A helical minibinder against a cyanobacterial fasciclin

The starting design is a 68-residue minibinder that lays three helices and a connecting loop against a fasciclin from Oscillatoriales. All structures and binding effects described here come from computation, not from measurement.

Target sequence: MDNLLNIVTHAGCFKTLLMALETASLVELLQAPGSYTILAPTDEAFVNIPANLINAWMEEIPKIKKIIRYHIILGDIRANDFLKLNVVETLEGSTIAVNTSNGIKVNDAKVIKADIIAENGVVHIIDKVLIPEGI

Starting design: SPELSEETLRRLARINDERKRALRRGDYEAARRAHRRMKEIKKRTPGAAHMPFQDFLRIVQRYARAQQ

This is the structural model for those sequences.
Amino acid sequence: MDNLLNIVTHAGCFKTLLMALETASLVELLQAPGSYTILAPTDEAFVNIPANLINAWMEEIPKIKKIIRYHIILGDIRANDFLKLNVVETLEGSTIAVNTSNGIKVNDAKVIKADIIAENGVVHIIDKVLIPEGI
Amino acid sequence: SPELSEETLRRLARINDERKRALRRGDYEAARRAHRRMKEIKKRTPGAAHMPFQDFLRIVQRYARAQQ
Repeated sequence: MDNLLNIVTHAGCFKTLLMALETASLVELLQAPGSYTILAPTDEAFVNIPANLINAWMEEIPKIKKIIRYHIILGDIRANDFLKLNVVETLEGSTIAVNTSNGIKVNDAKVIKADIIAENGVVHIIDKVLIPEGI
Repeated sequence: SPELSEETLRRLARINDERKRALRRGDYEAARRAHRRMKEIKKRTPGAAHMPFQDFLRIVQRYARAQQ
């Protein structure tokens, strides 16, 4: 069974996310033992953000760290678990809102593929980048 | 509603504070250890064992805020 890093690397649609993880020095987290939930925006999800803004985030390490941490949840949260939740705390420390009335939405992002199981967690693919407050 | 004594809530609040401090400094191994300790208490708590961890965490955080 692949770890979280293997899944994100081998999928081929998370190139911007991988670059952000590397820039934030958070790649090791995806290989670490324990259990994490990754809300993974596709490369298509990044298209809606101006390239100069993405570049600015990458140049300010605290900013890109904050954004990436906002996509990571400590613990194993499966699609079924989201059905029981209204709010989830992220590694960034602030929360995301969960809406399950029409599929699963996390803040404004739709979960387009759920429950990609890794040996050290789970990946859910989302269609928008999650932006914490203060960015 | 979970059966949480004041003593257990104080213990959970301390562990959660450790977890939050570990996250702020990027010590994710320490954060995972604290998270695991809270999950073990949750497992032993009547009314909380089947509750989602995120809901349990909110109870602990609400208690901690009320103590400030």

On the binder's first helix, Arg19 forms a salt bridge with target Glu89, and Leu23 rests on target Leu91. On the second, Tyr28 lies against target Leu26, Leu29 and Leu91 and hydrogen bonds to target Arg69, while Arg32 and His35 meet the target around Tyr36 and Leu74, respectively. Binder Pro52, in the loop, touches target Lys84 and Leu85. From the third helix, Gln54, Leu57, Arg58 and Gln61 line the target strand running from Val87 to Glu89.

Each design is made by editing the best binder so far, called the reference, and is compared with it. The starting design is the first reference.

1. Judged against the reference, Y28F is predicted to confer diminished binding. Phenylalanine keeps the ring that lies on the target's leucines but lacks the hydroxyl for a hydrogen bond to target Arg69. The variant has no reliable pose, which suggests that this polar contact helps locate the ring. Tyr28 stays.

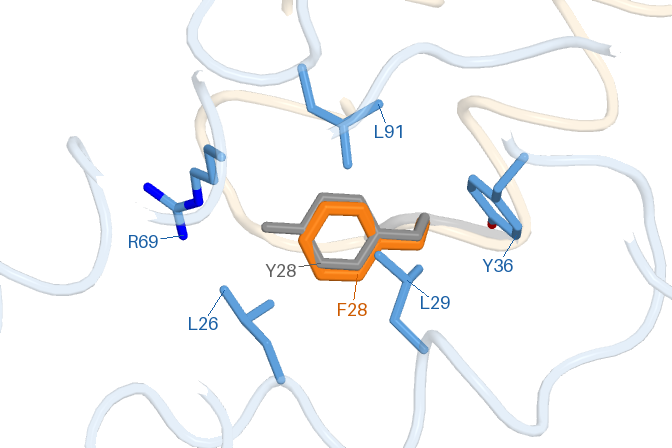
Y28F is laid onto the reference pose, with the old side chain in gray, the new one in orange, and target residues including Leu26, Leu29, Arg69 and Leu91 in blue. Dashes in these pictures mark polar contacts in a single prediction; some don't hold up in repeat predictions, and the text doesn't count them.

2. Q54F is likely, relative to the reference, to be detrimental to predicted binding. Binder Gln54 rests on target Val88 and hydrogen bonds to the backbone of target Glu89. A phenyl ring is bulkier and offers that backbone no polar partner, which may be why the variant cannot be placed with confidence. The edit is dropped.

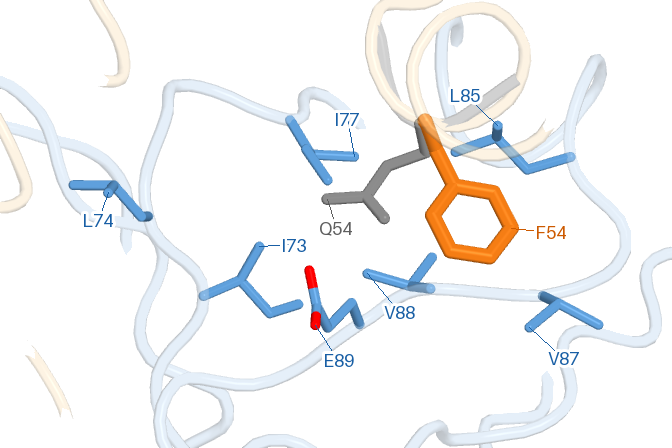
Q54F is overlaid on the reference pose beside target Leu85, Val88 and Glu89.

3. The variant with P2L, R19N and L57Q is predicted to bind about as well as the reference. Binder position 2, in a loop, has no lasting target contact before or after. The salt bridge from binder Arg19 and the packing from Leu57, both to target Glu89, disappear, and the binder adopts a different pose in which Asn19 grazes target Pro33, Gly34 and Ser35, and Gln57 brushes the latter pair. These faint contacts do not explain the level result. The reference is unchanged.

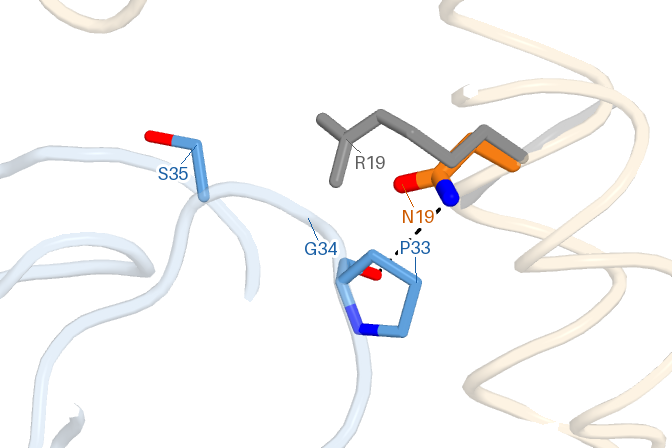
R19N appears near target Pro33, Gly34 and Ser35, with the old binder laid onto the new pose.

4. As a result of H35F, P52D and Q54I, predicted affinity decreases. In the reference these positions meet target Leu74, the Lys84 and Leu85 pair, and the strand at Val88 and Glu89, respectively; the variant's placement is uncertain. Isoleucine cannot supply glutamine's side-chain hydrogen bond, and aspartate would bring negative charge near target Asp81, but no single edit can be blamed. None is kept.

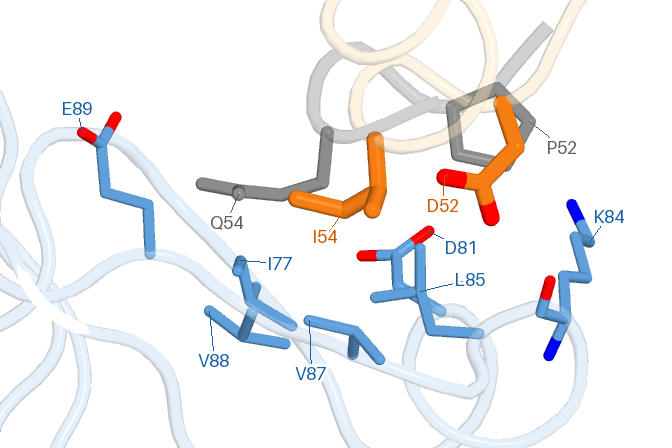
Q54I and P52D are overlaid on the reference pose near target Asp81, Lys84, Leu85, Val88 and Glu89.

5. Compared with the reference, Q54H confers diminished binding in the model. Histidine can form hydrogen bonds, but its rigid ring may not reach the backbone of target Glu89 as the flexible amide does. No dependable pose emerges, so polarity alone seems insufficient here, and the binder keeps Gln54.

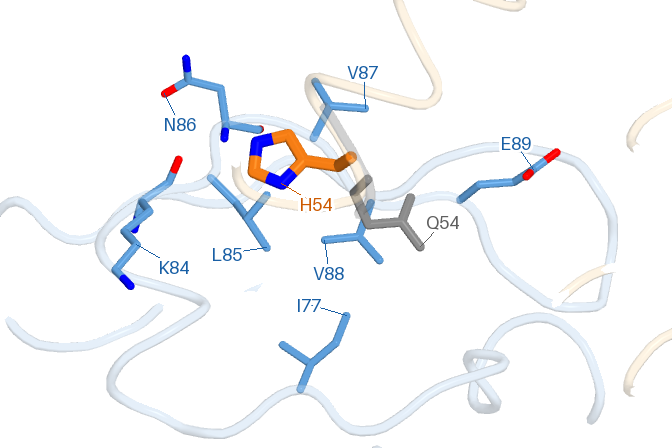
Q54H is set on the reference pose alongside target residues Lys84 to Glu89.

6. Y28W is expected to be detrimental to binding relative to the reference. Tryptophan offers ample surface to the target's leucines, but it is larger than tyrosine and has no oxygen to accept a hydrogen bond from target Arg69. Either difference could account for the poorly defined pose. The edit is set aside.

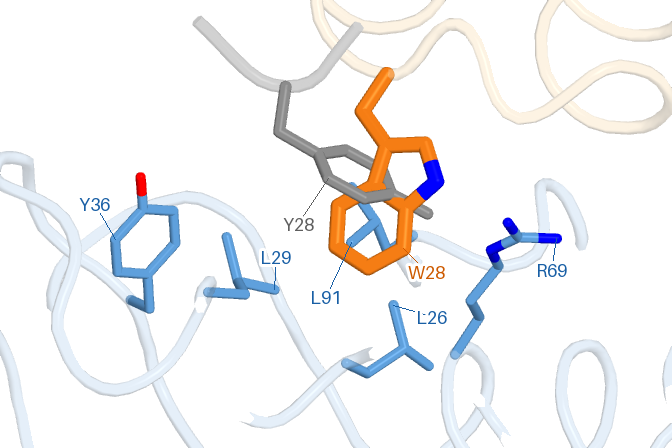
Y28W is shown with target Leu26, Leu29, Tyr36, Arg69 and Leu91.

7. The H35R variant is predicted to bind the target about as well as the reference. Arginine lies against target Leu74 as histidine does, and nearby binder Arg32 now touches that leucine too. Position 35 appears to supply packing that either side chain can provide. With no clear gain, His35 remains.

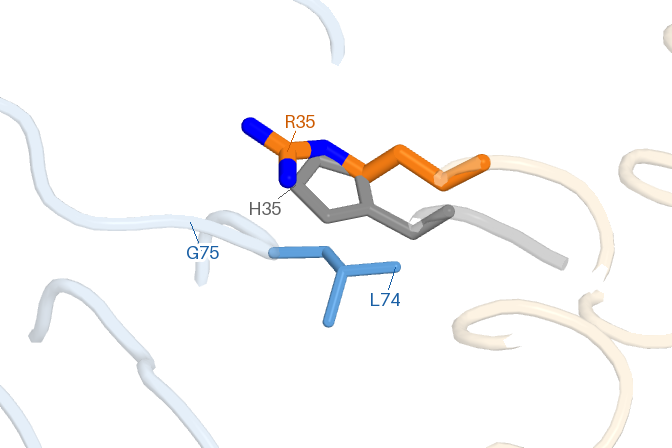
H35R is shown beside target Leu74 and Gly75.

8. As a result of Q54Y, computed affinity decreases. The variant has no trustworthy pose, and the tyrosine hydroxyl probably sits too far out to reproduce glutamine's bond to the backbone of target Glu89. Phenylalanine, histidine and tyrosine all fare worse here, suggesting that this strand suits a slender polar side chain better than a ring. Gln54 is retained.

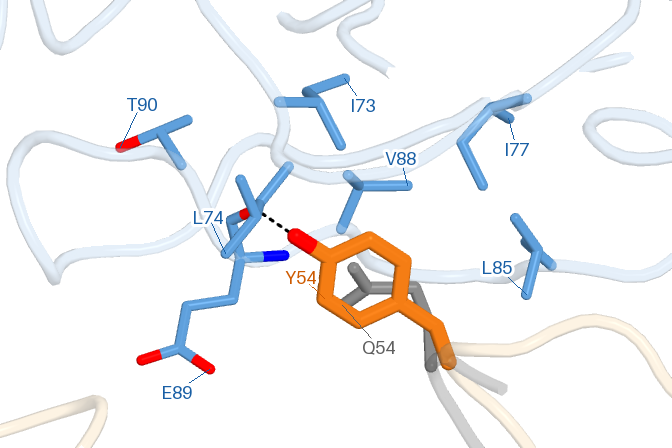
Q54Y is shown among target Ile73, Leu74, Ile77, Leu85, Val88 and Glu89.

9. Judged against the reference, R32M, H35E and Q61Y together confer diminished predicted binding. Binder Arg32 hydrogen bonds to target Tyr36 and the backbone of target Pro33, which a methionine side chain cannot do in the same way. The other edits put an acid beside target Leu74 and replace the amide that bonds to target Glu89. The pose becomes uncertain, the effects cannot be separated, and all three edits are dropped.

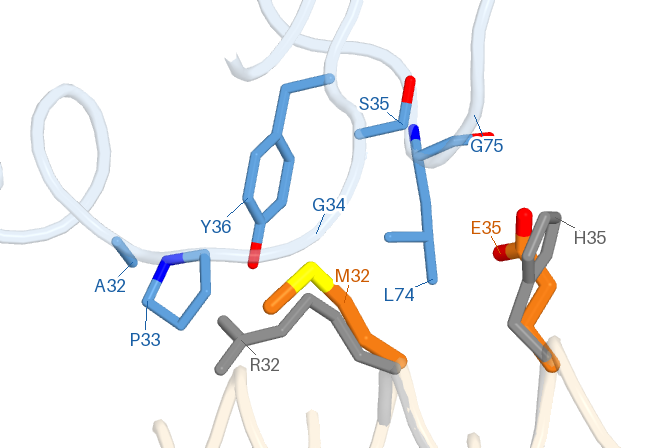
R32M and H35E are overlaid on the reference pose near target Pro33, Gly34, Tyr36 and Leu74.

10. L57R is likely, by prediction, to be detrimental to binding. Binder Leu57 lies against target Glu89, so an arginine might seem well placed for a salt bridge, yet the variant settles into no convincing pose. Leucine's compact packing may matter more, or another positive charge may be unwelcome near binder Arg19 and Arg58. Leu57 stays.

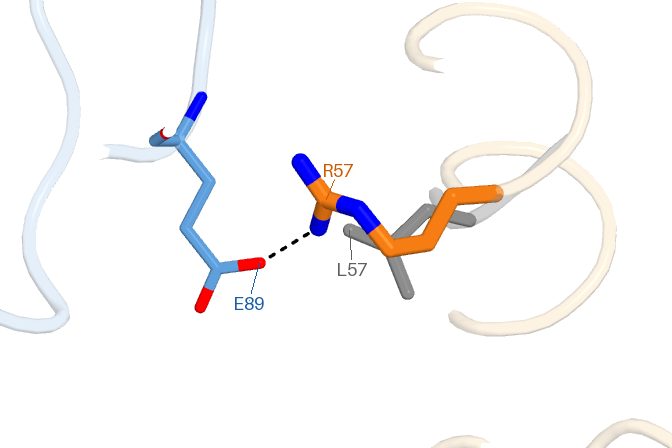
L57R is shown next to target Glu89.

11. The Y28M variant is modelled to bind worse than the reference. Methionine is hydrophobic enough for the target's leucines but offers neither a flat ring nor a hydroxyl for target Arg69, and its placement is unresolved. The missing hydroxyl is common to the phenylalanine, tryptophan and methionine variants, making it the simplest explanation for all three. The binder keeps Tyr28.

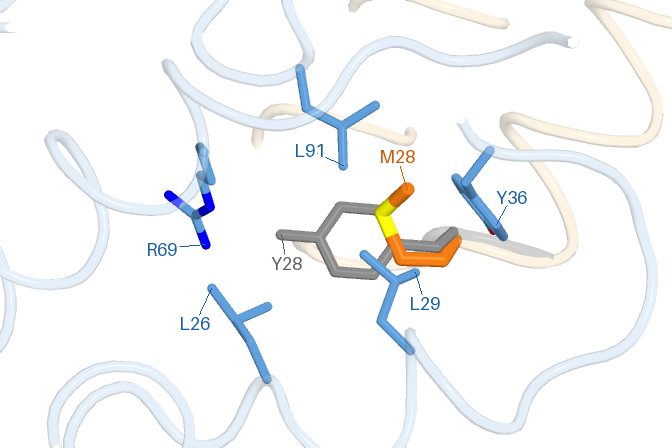
Y28M is laid onto the reference pose among target Leu26, Leu29, Arg69 and Leu91.

12. As a result of R58L, predicted affinity falls. Binder Arg58 reaches from the third helix to hydrogen bond with the backbone of target Val87. Leucine is shorter and nonpolar, and losing that bond may contribute to the variant's doubtful pose. The edit is not kept.

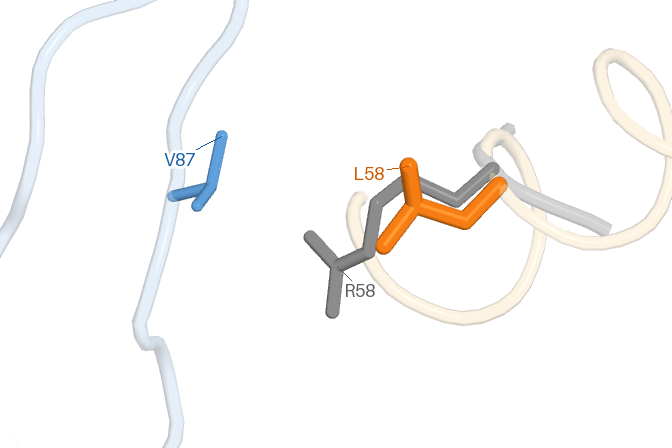
R58L is overlaid on the reference pose beside target Val87.

13. Judged against the reference, K20R is predicted to confer greatly improved binding. Lys20, on the binder's first helix, has no persistent target contact, whereas Arg20 forms a salt bridge with target Glu89. Binder Gln54 also gains packing against target Leu85. Because the charge is unchanged, the benefit probably comes from arginine's longer reach and its flat guanidinium group, which pairs well with a carboxylate. This design becomes the reference.

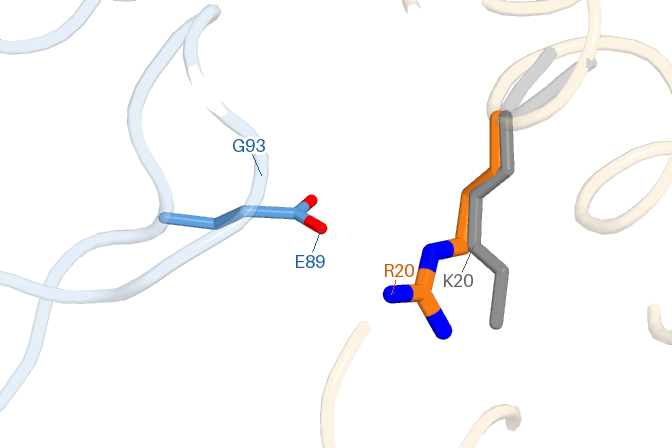
K20R is shown with target Glu89 and Gly93.

14. The combination of R20I, Y28R and L57M is expected to be strongly detrimental to binding relative to the reference. The binder shifts to another pose. Its residue 20 trades the salt bridge with target Glu89 for packing on target Leu74, Arg28 leaves the leucine patch to pair with target Glu28, and Met57 meets target Ser35 instead of Glu89. The new contacts apparently fail to repay those lost, though each edit's share is unknown. None is carried forward.

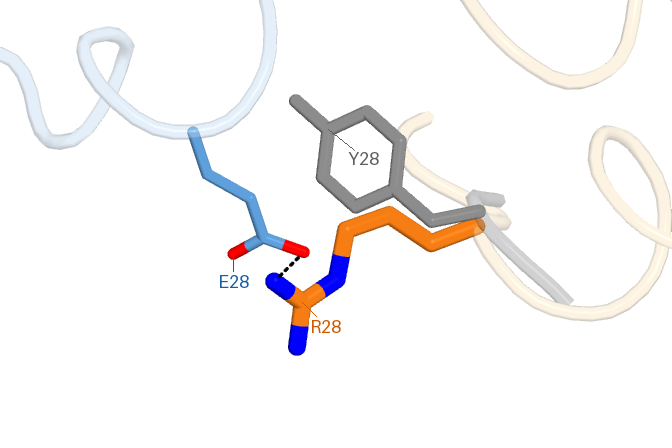
Y28R appears beside target Glu28, with the old binder laid onto the new pose.

15. The variant with L23A, E40D and P52L is predicted to bind better than the reference. Binder Ala23 still touches target Leu91 despite its smaller size, and position 40, on the second helix, has no steady contact as either acid. In the binder's loop, Leu52 keeps proline's contacts with target Lys84 and Leu85 and extends to target Asp81. Elsewhere, binder Arg19 gains packing on target Leu74, and Arg20 gains a hydrogen bond to the backbone of target Gly93. Leucine may cover more surface while alanine lets the first helix settle closer, but neither effect is isolated. All three edits join K20R in the new reference.

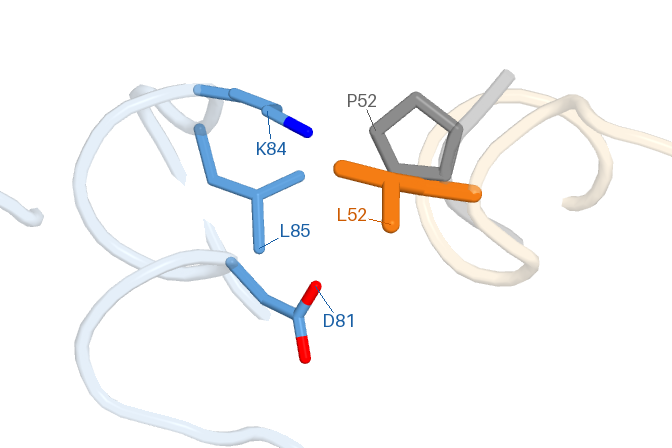
P52L is shown against target Asp81, Lys84 and Leu85.

16. As a result of R32F, predicted affinity decreases sharply. In the reference, binder Arg32 lies against target Tyr36 and hydrogen bonds both to it and to the backbone of target Pro33. Phenylalanine could offer packing but no such bonds, and the variant cannot be positioned reliably. Arg32 stays.

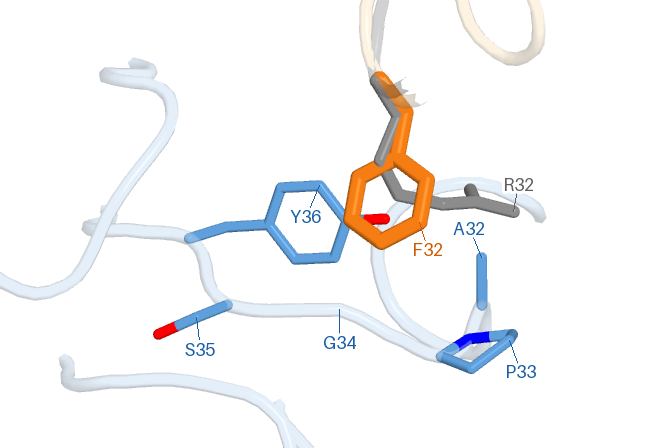
R32F is laid onto the reference pose beside target residues Ala32 to Tyr36.

17. Judged against the reference, R32F, K42Q and F56L together confer greatly diminished binding in the model. Binder positions 42 and 56, on the second and third helices, make no regular target contact before or after. Phe32 nestles against target Leu29, Tyr36 and Leu91, without arginine's hydrogen bonds. Binder Tyr28 and Phe53 gain packing on target Arg69 and Leu74, respectively, and binder His35 bonds to the backbone of target Ser35. However, binder Arg20 loses its bond to target Gly93, and Ala23 leaves target Leu91. Read alongside R32F alone, this suggests that extra packing cannot replace the polar contacts of Arg32. The reference stands.

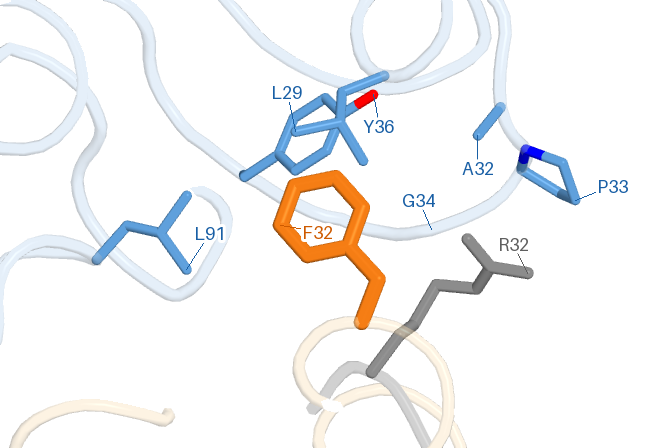
R32F is shown with target Leu29, Pro33, Tyr36 and Leu91.

The best design overall is design 15, which carries K20R, L23A, E40D and P52L. It is predicted to bind far better than the starting design, and its interface is modelled with confidence.

Final design: SPELSEETLRRLARINDERRRAARRGDYEAARRAHRRMKDIKKRTPGAAHMLFQDFLRIVQRYARAQQ

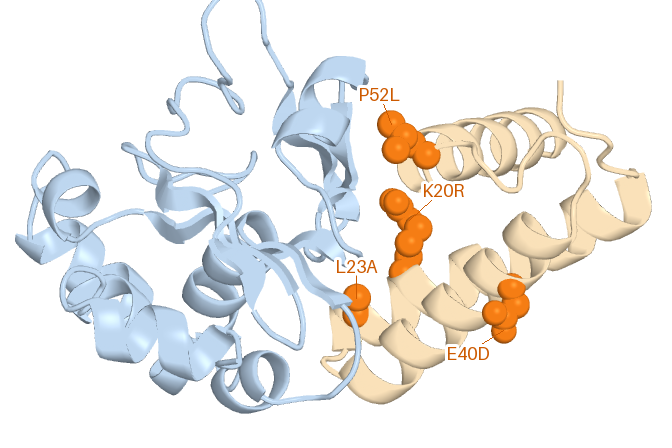
The final complex is shown with the target in pale blue, the binder in pale orange, and the side chains changed by K20R, L23A, E40D and P52L as orange spheres.

The predictions favor a binder that surrounds target Glu89. Binder Arg19 and Arg20 pair with its charge, Gln61 hydrogen bonds to it, Leu57 lies against it, and Gln54 engages its backbone. Arginine in place of lysine at position 20 is the clearest single gain. On the binder's second helix, the predictions favor tyrosine at 28, with a ring for the target's leucine patch and a hydroxyl for target Arg69, and arginine at 32, to bond with target Pro33 and Tyr36.

Some packing positions appear more tolerant. Binder position 35 accepts histidine or arginine against target Leu74, and alanine at 23 and leucine at 52 are favored as part of a combined change. The edits to avoid, by these predictions, are rings at 54, replacements for Tyr28, phenylalanine at 32, arginine at 57 and leucine at 58, although Arg58 has no steady contact in the final complex. Where a binder side chain already hydrogen bonds to this target, the predictions favor keeping that bond over trading it for hydrophobic bulk.